# Tuning a minibinder against a bacterial osmolarity response regulator

The starting design was a helical minibinder of 75 residues that laid its first helix against a bacterial osmolarity response regulator.

Target sequence: MIAFGKFKLNLGTREMFREDEPMPLTSGEFAVLKALVSHPREPLSRDKLMNLARGREYSAMERSIDVQISRLRRMVEEDPAHPRYIQTVWGLGYVFVPDGSKA

Starting binder sequence: MDEKSKEIVLILHAIMGTMISGEEALALFAKLIAEYGYERVKDAHQYYVMTIDQYTDEQRATIRRLGENALAALQ

Co-folded model of the target and the binder:
Amino acid sequence: MIAFGKFKLNLGTREMFREDEPMPLTSGEFAVLKALVSHPREPLSRDKLMNLARGREYSAMERSIDVQISRLRRMVEEDPAHPRYIQTVWGLGYVFVPDGSKA
Amino acid sequence: MDEKSKEIVLILHAIMGTMISGEEALALFAKLIAEYGYERVKDAHQYYVMTIDQYTDEQRATIRRLGENALAALQ
């Protein structure tokens, strides 16, 4: 069980909760979130994130990473335009910050 | 803004700061235009550039240039 803010993610059951209320995740959303939370405070490029989310070197998911990040931010960020947990690293990719502090 | 325009703006928030190439921007904007229409994407990009505040002036200029070049090429 990984916790951040009001959220809990069970990697084994693939379930997510906001203050103990279940939140549905698509398989794509779960895969990207799992990759991010498994590498806390480690900046991940878009290609690296795609590899981690699929477990293999595929380009088939590249078209959806930006959409998946956008959707995850809408689910977990108070303001998706100024994310605290799933932050952008300029020119590189994304970083998961468990305590929501500035990365 | 309507919901479709908000979707575009949040997608731009998710990806434009990670981009370093015009080719990537062209591919993104082509997909957005196919889904949402040229004028909506153009307006959403203008709004996004006008309202972002987490980047330096140089970074914001890079984001603006990438989007404007892509929009011009796809017009």

All structures and effects described here came from computation, not from experiment.

Along binder helix 1, L10, I11, A14 and I15 met the target helix that carries D66 through R74. Binder G17 formed a backbone-to-backbone hydrogen bond with target G91, and binder T18 rested against target R46, G93 and Y94. Nearby, binder Y55, Q59, T62 and I63 gathered around target W90.

Each candidate was built from the current lead and compared with it, beginning with this design.

## Helix 1 and its surroundings

The first candidate carried K31E, and the predicted outcome was a loss of affinity. This helix 2 position made no stable target contact as either lysine or glutamate, so the contacts did not explain the cost of reversing its charge.

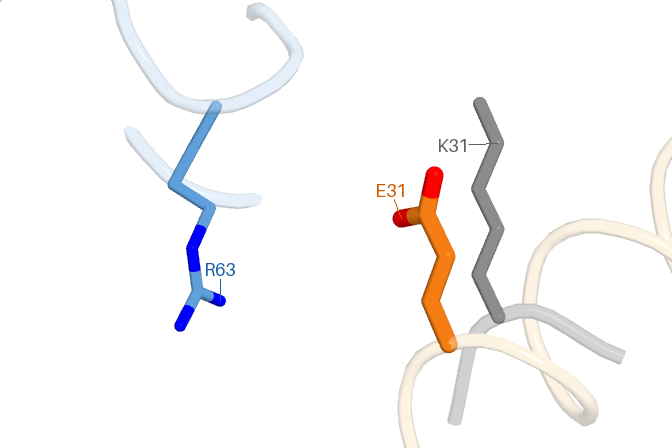
K31E near target R63, with the old side chain in gray, the new one in orange and the target residue in blue. Dashes in these pictures mark polar contacts in a single prediction; the text follows the consensus of the predictions, so the two can differ.

Next, I11H/A14F/D53T was examined, and predicted binding was greatly diminished. Binder I11 had touched target D66, binder A14 had nestled against target D66, I69 and S70, and D53 in a binder loop had hydrogen-bonded to target H82. The candidate could not be placed reliably. A phenyl ring may have been too large for the alanine's space, but no mutation was tested alone.

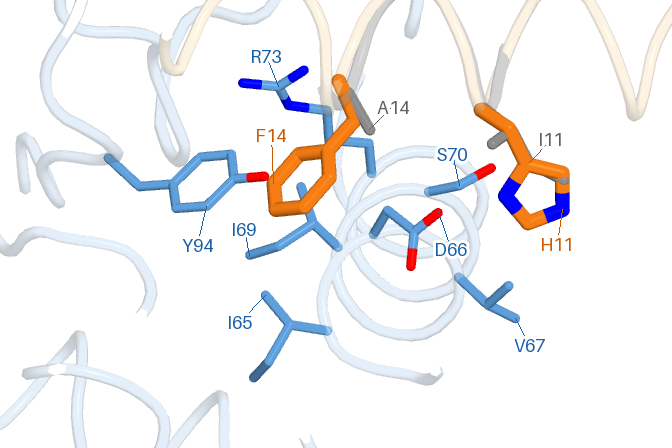
A14F and I11H laid onto the lead's pose, near target D66, I69, S70 and Y94.

With H13N, the binder's modeled hold on the target became looser. On helix 1, histidine had touched target A81 and made a backbone hydrogen bond to target R73. Asparagine bonded to the backbone of target A81 instead, while binder Q54 lost its own bond there, apparently a poor exchange.

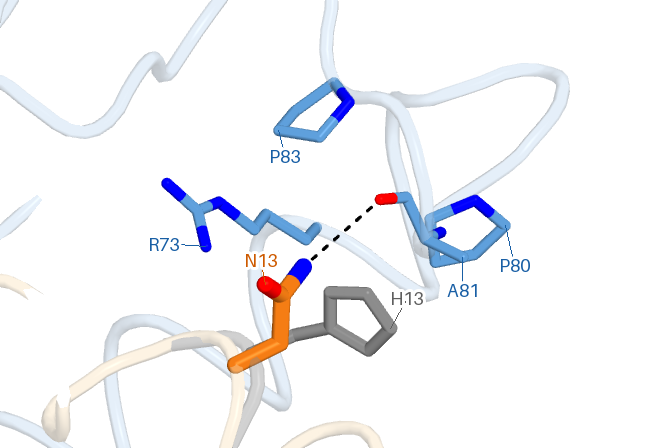
H13N beside target R73, P80, A81 and P83.

With I20T in place, the binder was expected to bind far worse. In the loop after helix 1, isoleucine had packed against target G91, which the smaller, more polar threonine only grazed. Binder I15 also lost contact with target R46, although binder K31 reached target M61. The isoleucine's bulk may have helped seat the end of the helix.

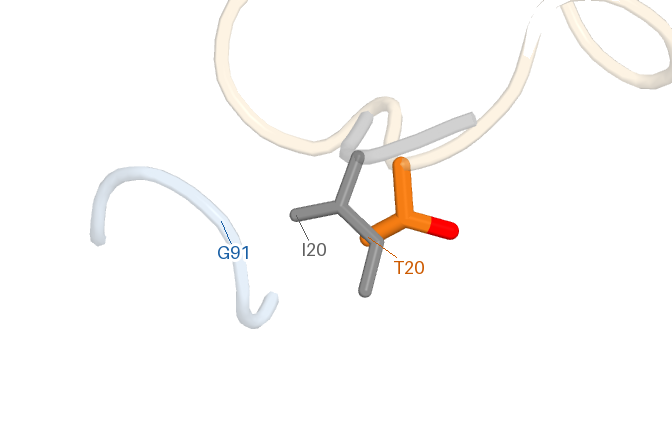
I20T next to target G91.

The bottom line on G17Q/T62S/I63V was much poorer predicted binding, with no dependable pose. The mutations added a side chain where helix 1 met target G91 and trimmed two helix 4 residues lying against target W90. Crowding, lost packing or both could have been responsible.

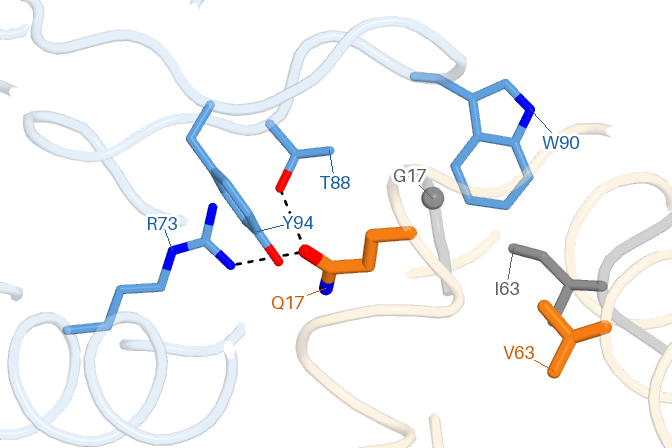
G17Q and I63V with target R73, T88, W90 and Y94.

Modeling suggested that, upon H13L, the binder lost a great deal of affinity. Leucine still touched target A81, but the backbone bond to target R73 disappeared. Unlike asparagine, its side chain could offer no substitute hydrogen bond, which may explain the larger penalty.

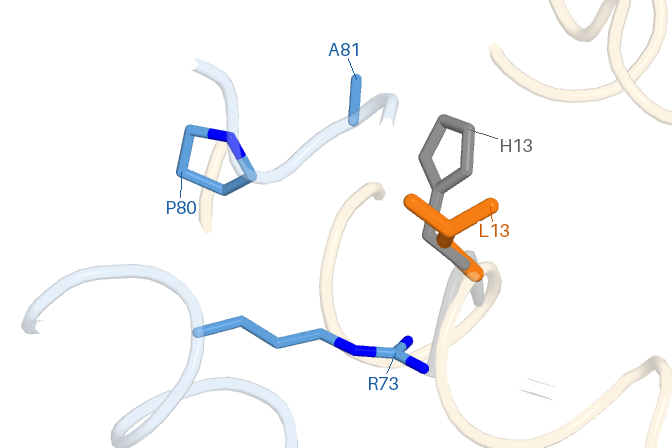
H13L beside target R73, P80 and A81.

## The target's W90 loop and R46–D66 surface

For Y55F, the predicted outcome was a loss of affinity. Phenylalanine in this binder loop kept the contact with target W90 and added one with target T88, so the contacts did not account for the decline. Tyrosine's hydroxyl may have suited a partly exposed site.

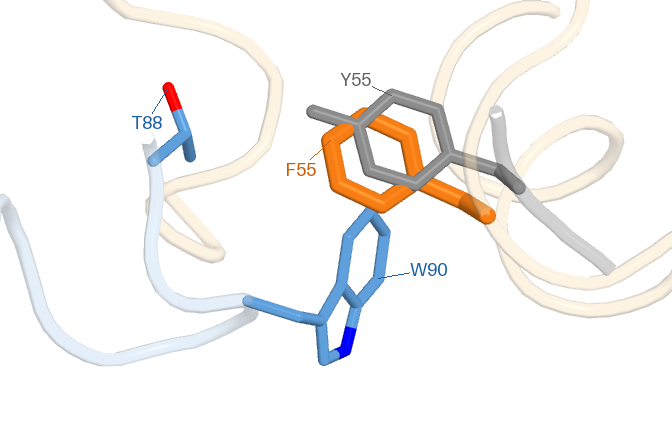
Y55F against target T88 and W90.

When I15E/T18V/Q59W was examined, computed binding fell sharply and no reliable pose emerged. Binder I15 had lain against target R46 and D66, so glutamate there risked repulsion from the aspartate. Valine removed the hydroxyl of binder T18, and tryptophan added bulk where binder Q59 had met target W90. Their separate effects were unknown.

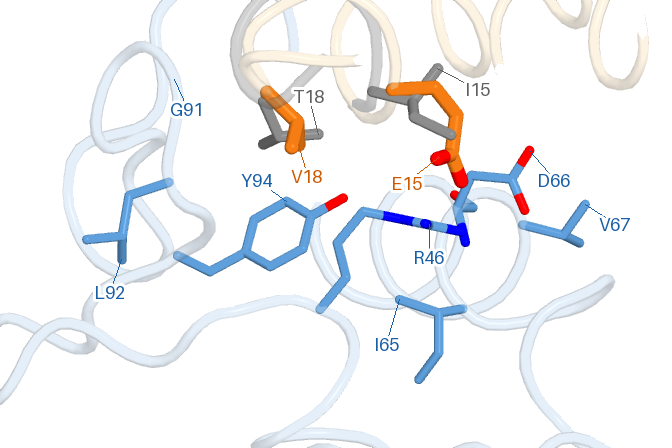
T18V and I15E superimposed on the lead's pose, near target R46, D66 and Y94.

The change L10R/I11L/Y55S left the predicted hold far looser and the binder's placement uncertain. Binder L10 had packed against target R74 and P80, so arginine may have brought like charges together. The other mutations reshaped the side chain facing target D66 and removed a ring from beside target W90, and either could have contributed.

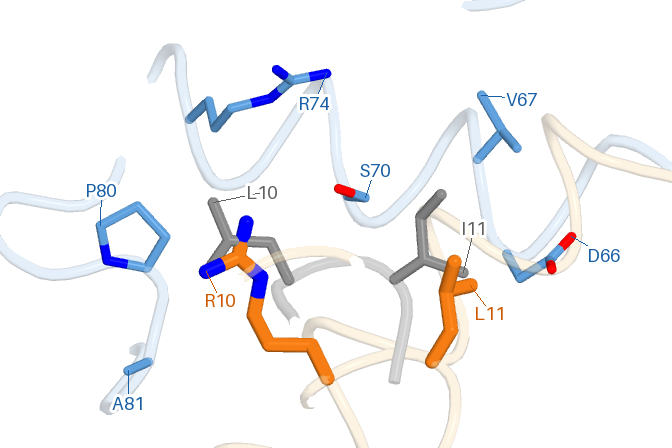
L10R and I11L laid onto the lead's pose, near target D66, R74 and P80.

With H13N/I15G/A34D in place, the binder was expected to bind better. Binder N13 again bonded to the backbone of target A81, glycine at position 15 only brushed target R46, D66 and Y94, and position 34 in helix 2 had no steady contact before or after. Elsewhere, binder T18 gained a hydrogen bond to target R46, and binder L28 settled against target D66.

Removing the isoleucine may have let these neighbors approach, although that mutation was never isolated. This candidate became the current lead, carrying H13N forward even though it had been unfavorable alone.

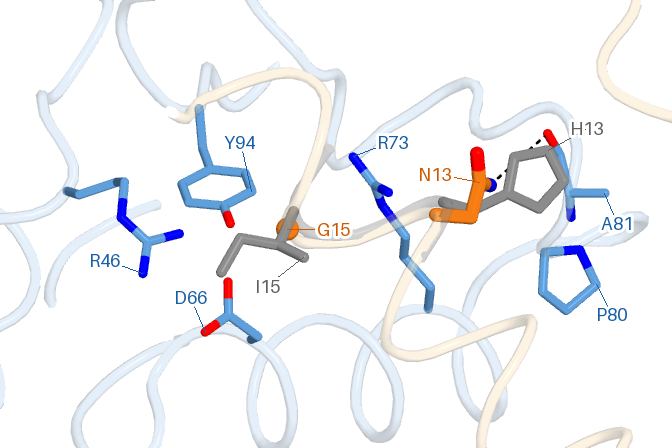
H13N and I15G with target R46, D66, A81 and Y94.

For G17H, the bottom line was much poorer predicted binding. Histidine kept the backbone bond to target G91 and added packing against target T88 and W90. Binder G15 gained a backbone bond to target R46, while binder T18 lost its packing against that arginine. Despite the new contacts, a side chain here may have disturbed a close fit that glycine allowed.

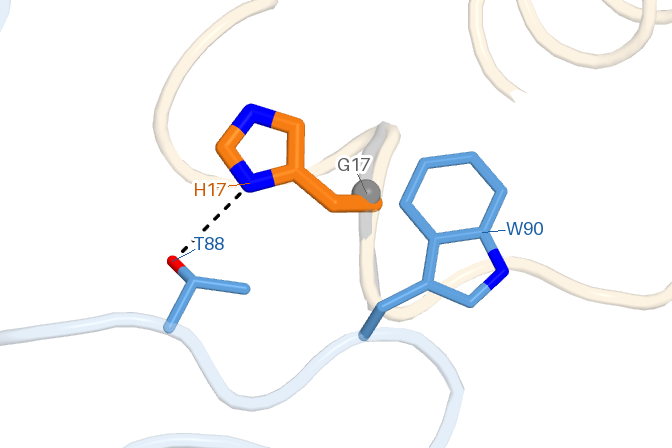
G17H beside target T88 and W90.

## Helix 2 and the flanks of the interface

Modeling suggested that E7K/L32K/E35K cost the binder much of its affinity, and it yielded no trustworthy pose. Binder E7 had grazed target R74, while on helix 2, L32 had grazed target M61 and E35 had packed against it. The added lysines may together have been repelled by this arginine-rich surface.

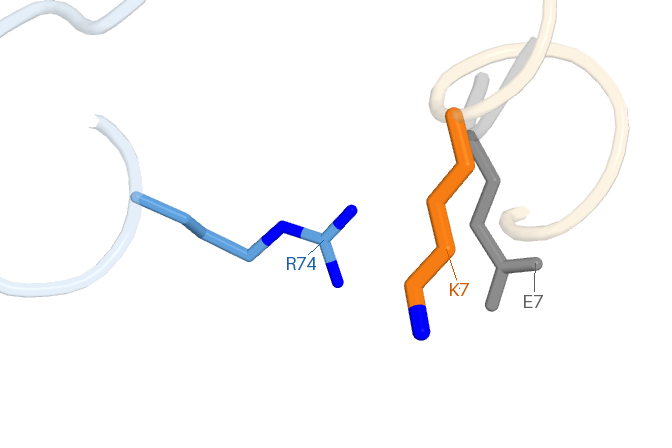
E7K superimposed on the lead's pose, near target R74.

For E23K, the predicted outcome was a gain of affinity. Neither side chain at this helix 2 position made a lasting target contact, leaving the gain unexplained by the interface. The candidate became the current lead.

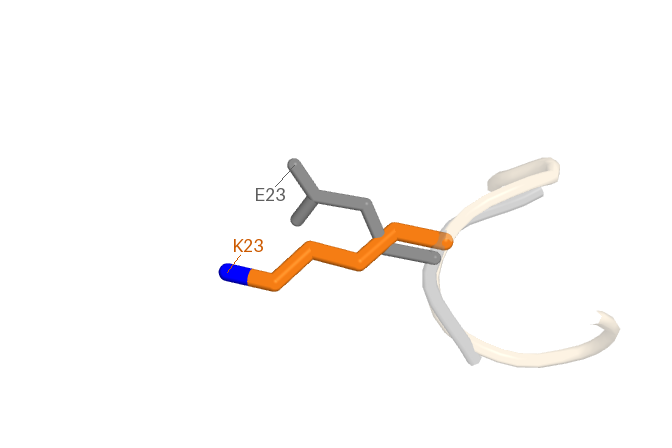
E23K, with no target residue close enough to be drawn.

The next candidate examined was I11Q/L28N/Q59Y, which greatly diminished predicted binding and could not be positioned with confidence. Binder I11 had covered target D66 and V67, binder L28 had also met target D66, and binder Q59 had touched target W90. Polar amides may have spoiled the aliphatic packing, though the larger tyrosine could also have mattered.

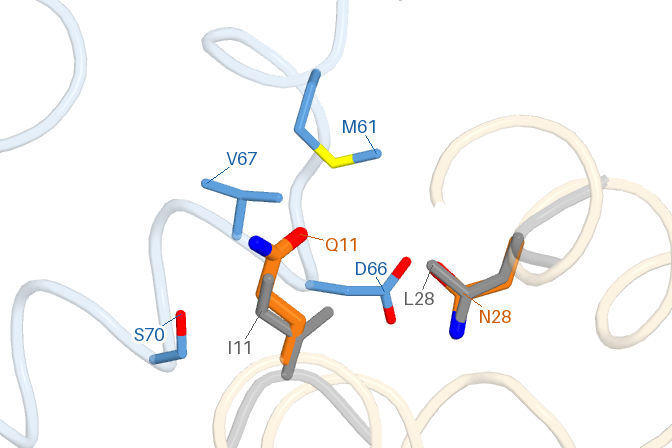
I11Q and L28N laid onto the lead's pose, near target M61, D66, V67 and S70.

After T62I, the modeled hold was about the same, neither tighter nor looser. Both side chains on helix 4 packed against target W90, suggesting that either beta-branched shape served. The current lead kept its threonine.

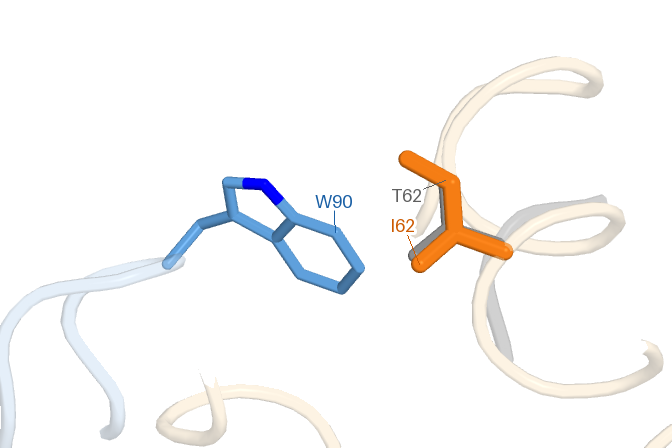
T62I against target W90.

With K31E introduced into the current lead, the binder was expected to bind better. Lysine had made no steady contact, whereas glutamate packed against target R63 and S64, formed a salt bridge with the arginine, and hydrogen-bonded to the serine's side chain and backbone. Binder E35 also gained a salt bridge to target R63. On helix 1, L10 reached target A81 and I11 reached target S70, while A14 lost its contact with target D66.

The same mutation had been unfavorable in the starting design, so the intervening mutations may have brought helix 2 within reach of this target loop. This time it was kept.

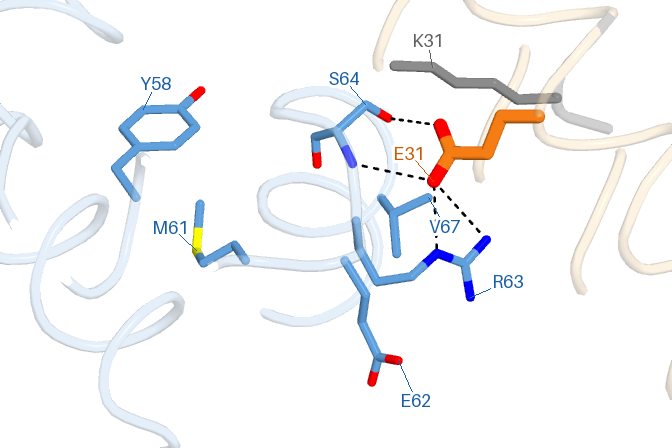
K31E with target M61, E62, R63 and S64.

## The interface as a whole

The best design carried H13N/I15G/E23K/K31E/A34D. Its predicted binding was far better than that of the starting design, and its interface was modeled with confidence.

Final binder sequence: MDEKSKEIVLILNAGMGTMISGKEALALFAELIDEYGYERVKDAHQYYVMTIDQYTDEQRATIRRLGENALAALQ

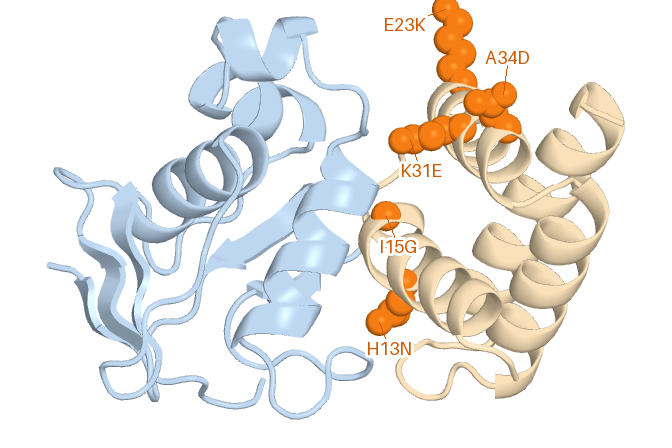
The final complex, with the target in pale blue, the binder in pale orange and the side chains that differ from the start as orange spheres.

The predictions favored a closely seated helix 1, with aliphatic L10 and I11, small residues at 14 and 15, glycine at 17 against target G91, and T18 hydrogen-bonding to target R46. Binder position 13 fared better with a polar side chain than with leucine. Around target W90, tyrosine was preferred at binder position 55, while position 62 accepted threonine or isoleucine.

On helix 2, the favored design set L28 against target D66 and placed glutamates opposite arginines: binder E31 and E35 at target R63, and binder E24 at target R46. Binder E7 on helix 1 paired likewise with target R74. Lysine was favored at binder position 23, away from direct contact.

The predictions argued against bulk at binder position 17 and against trading binder I20 for threonine. Less certainly, since these mutations came in groups, they also disfavored a large residue at 14, polar residues at 11 and 28, and positive charges facing the target's arginines.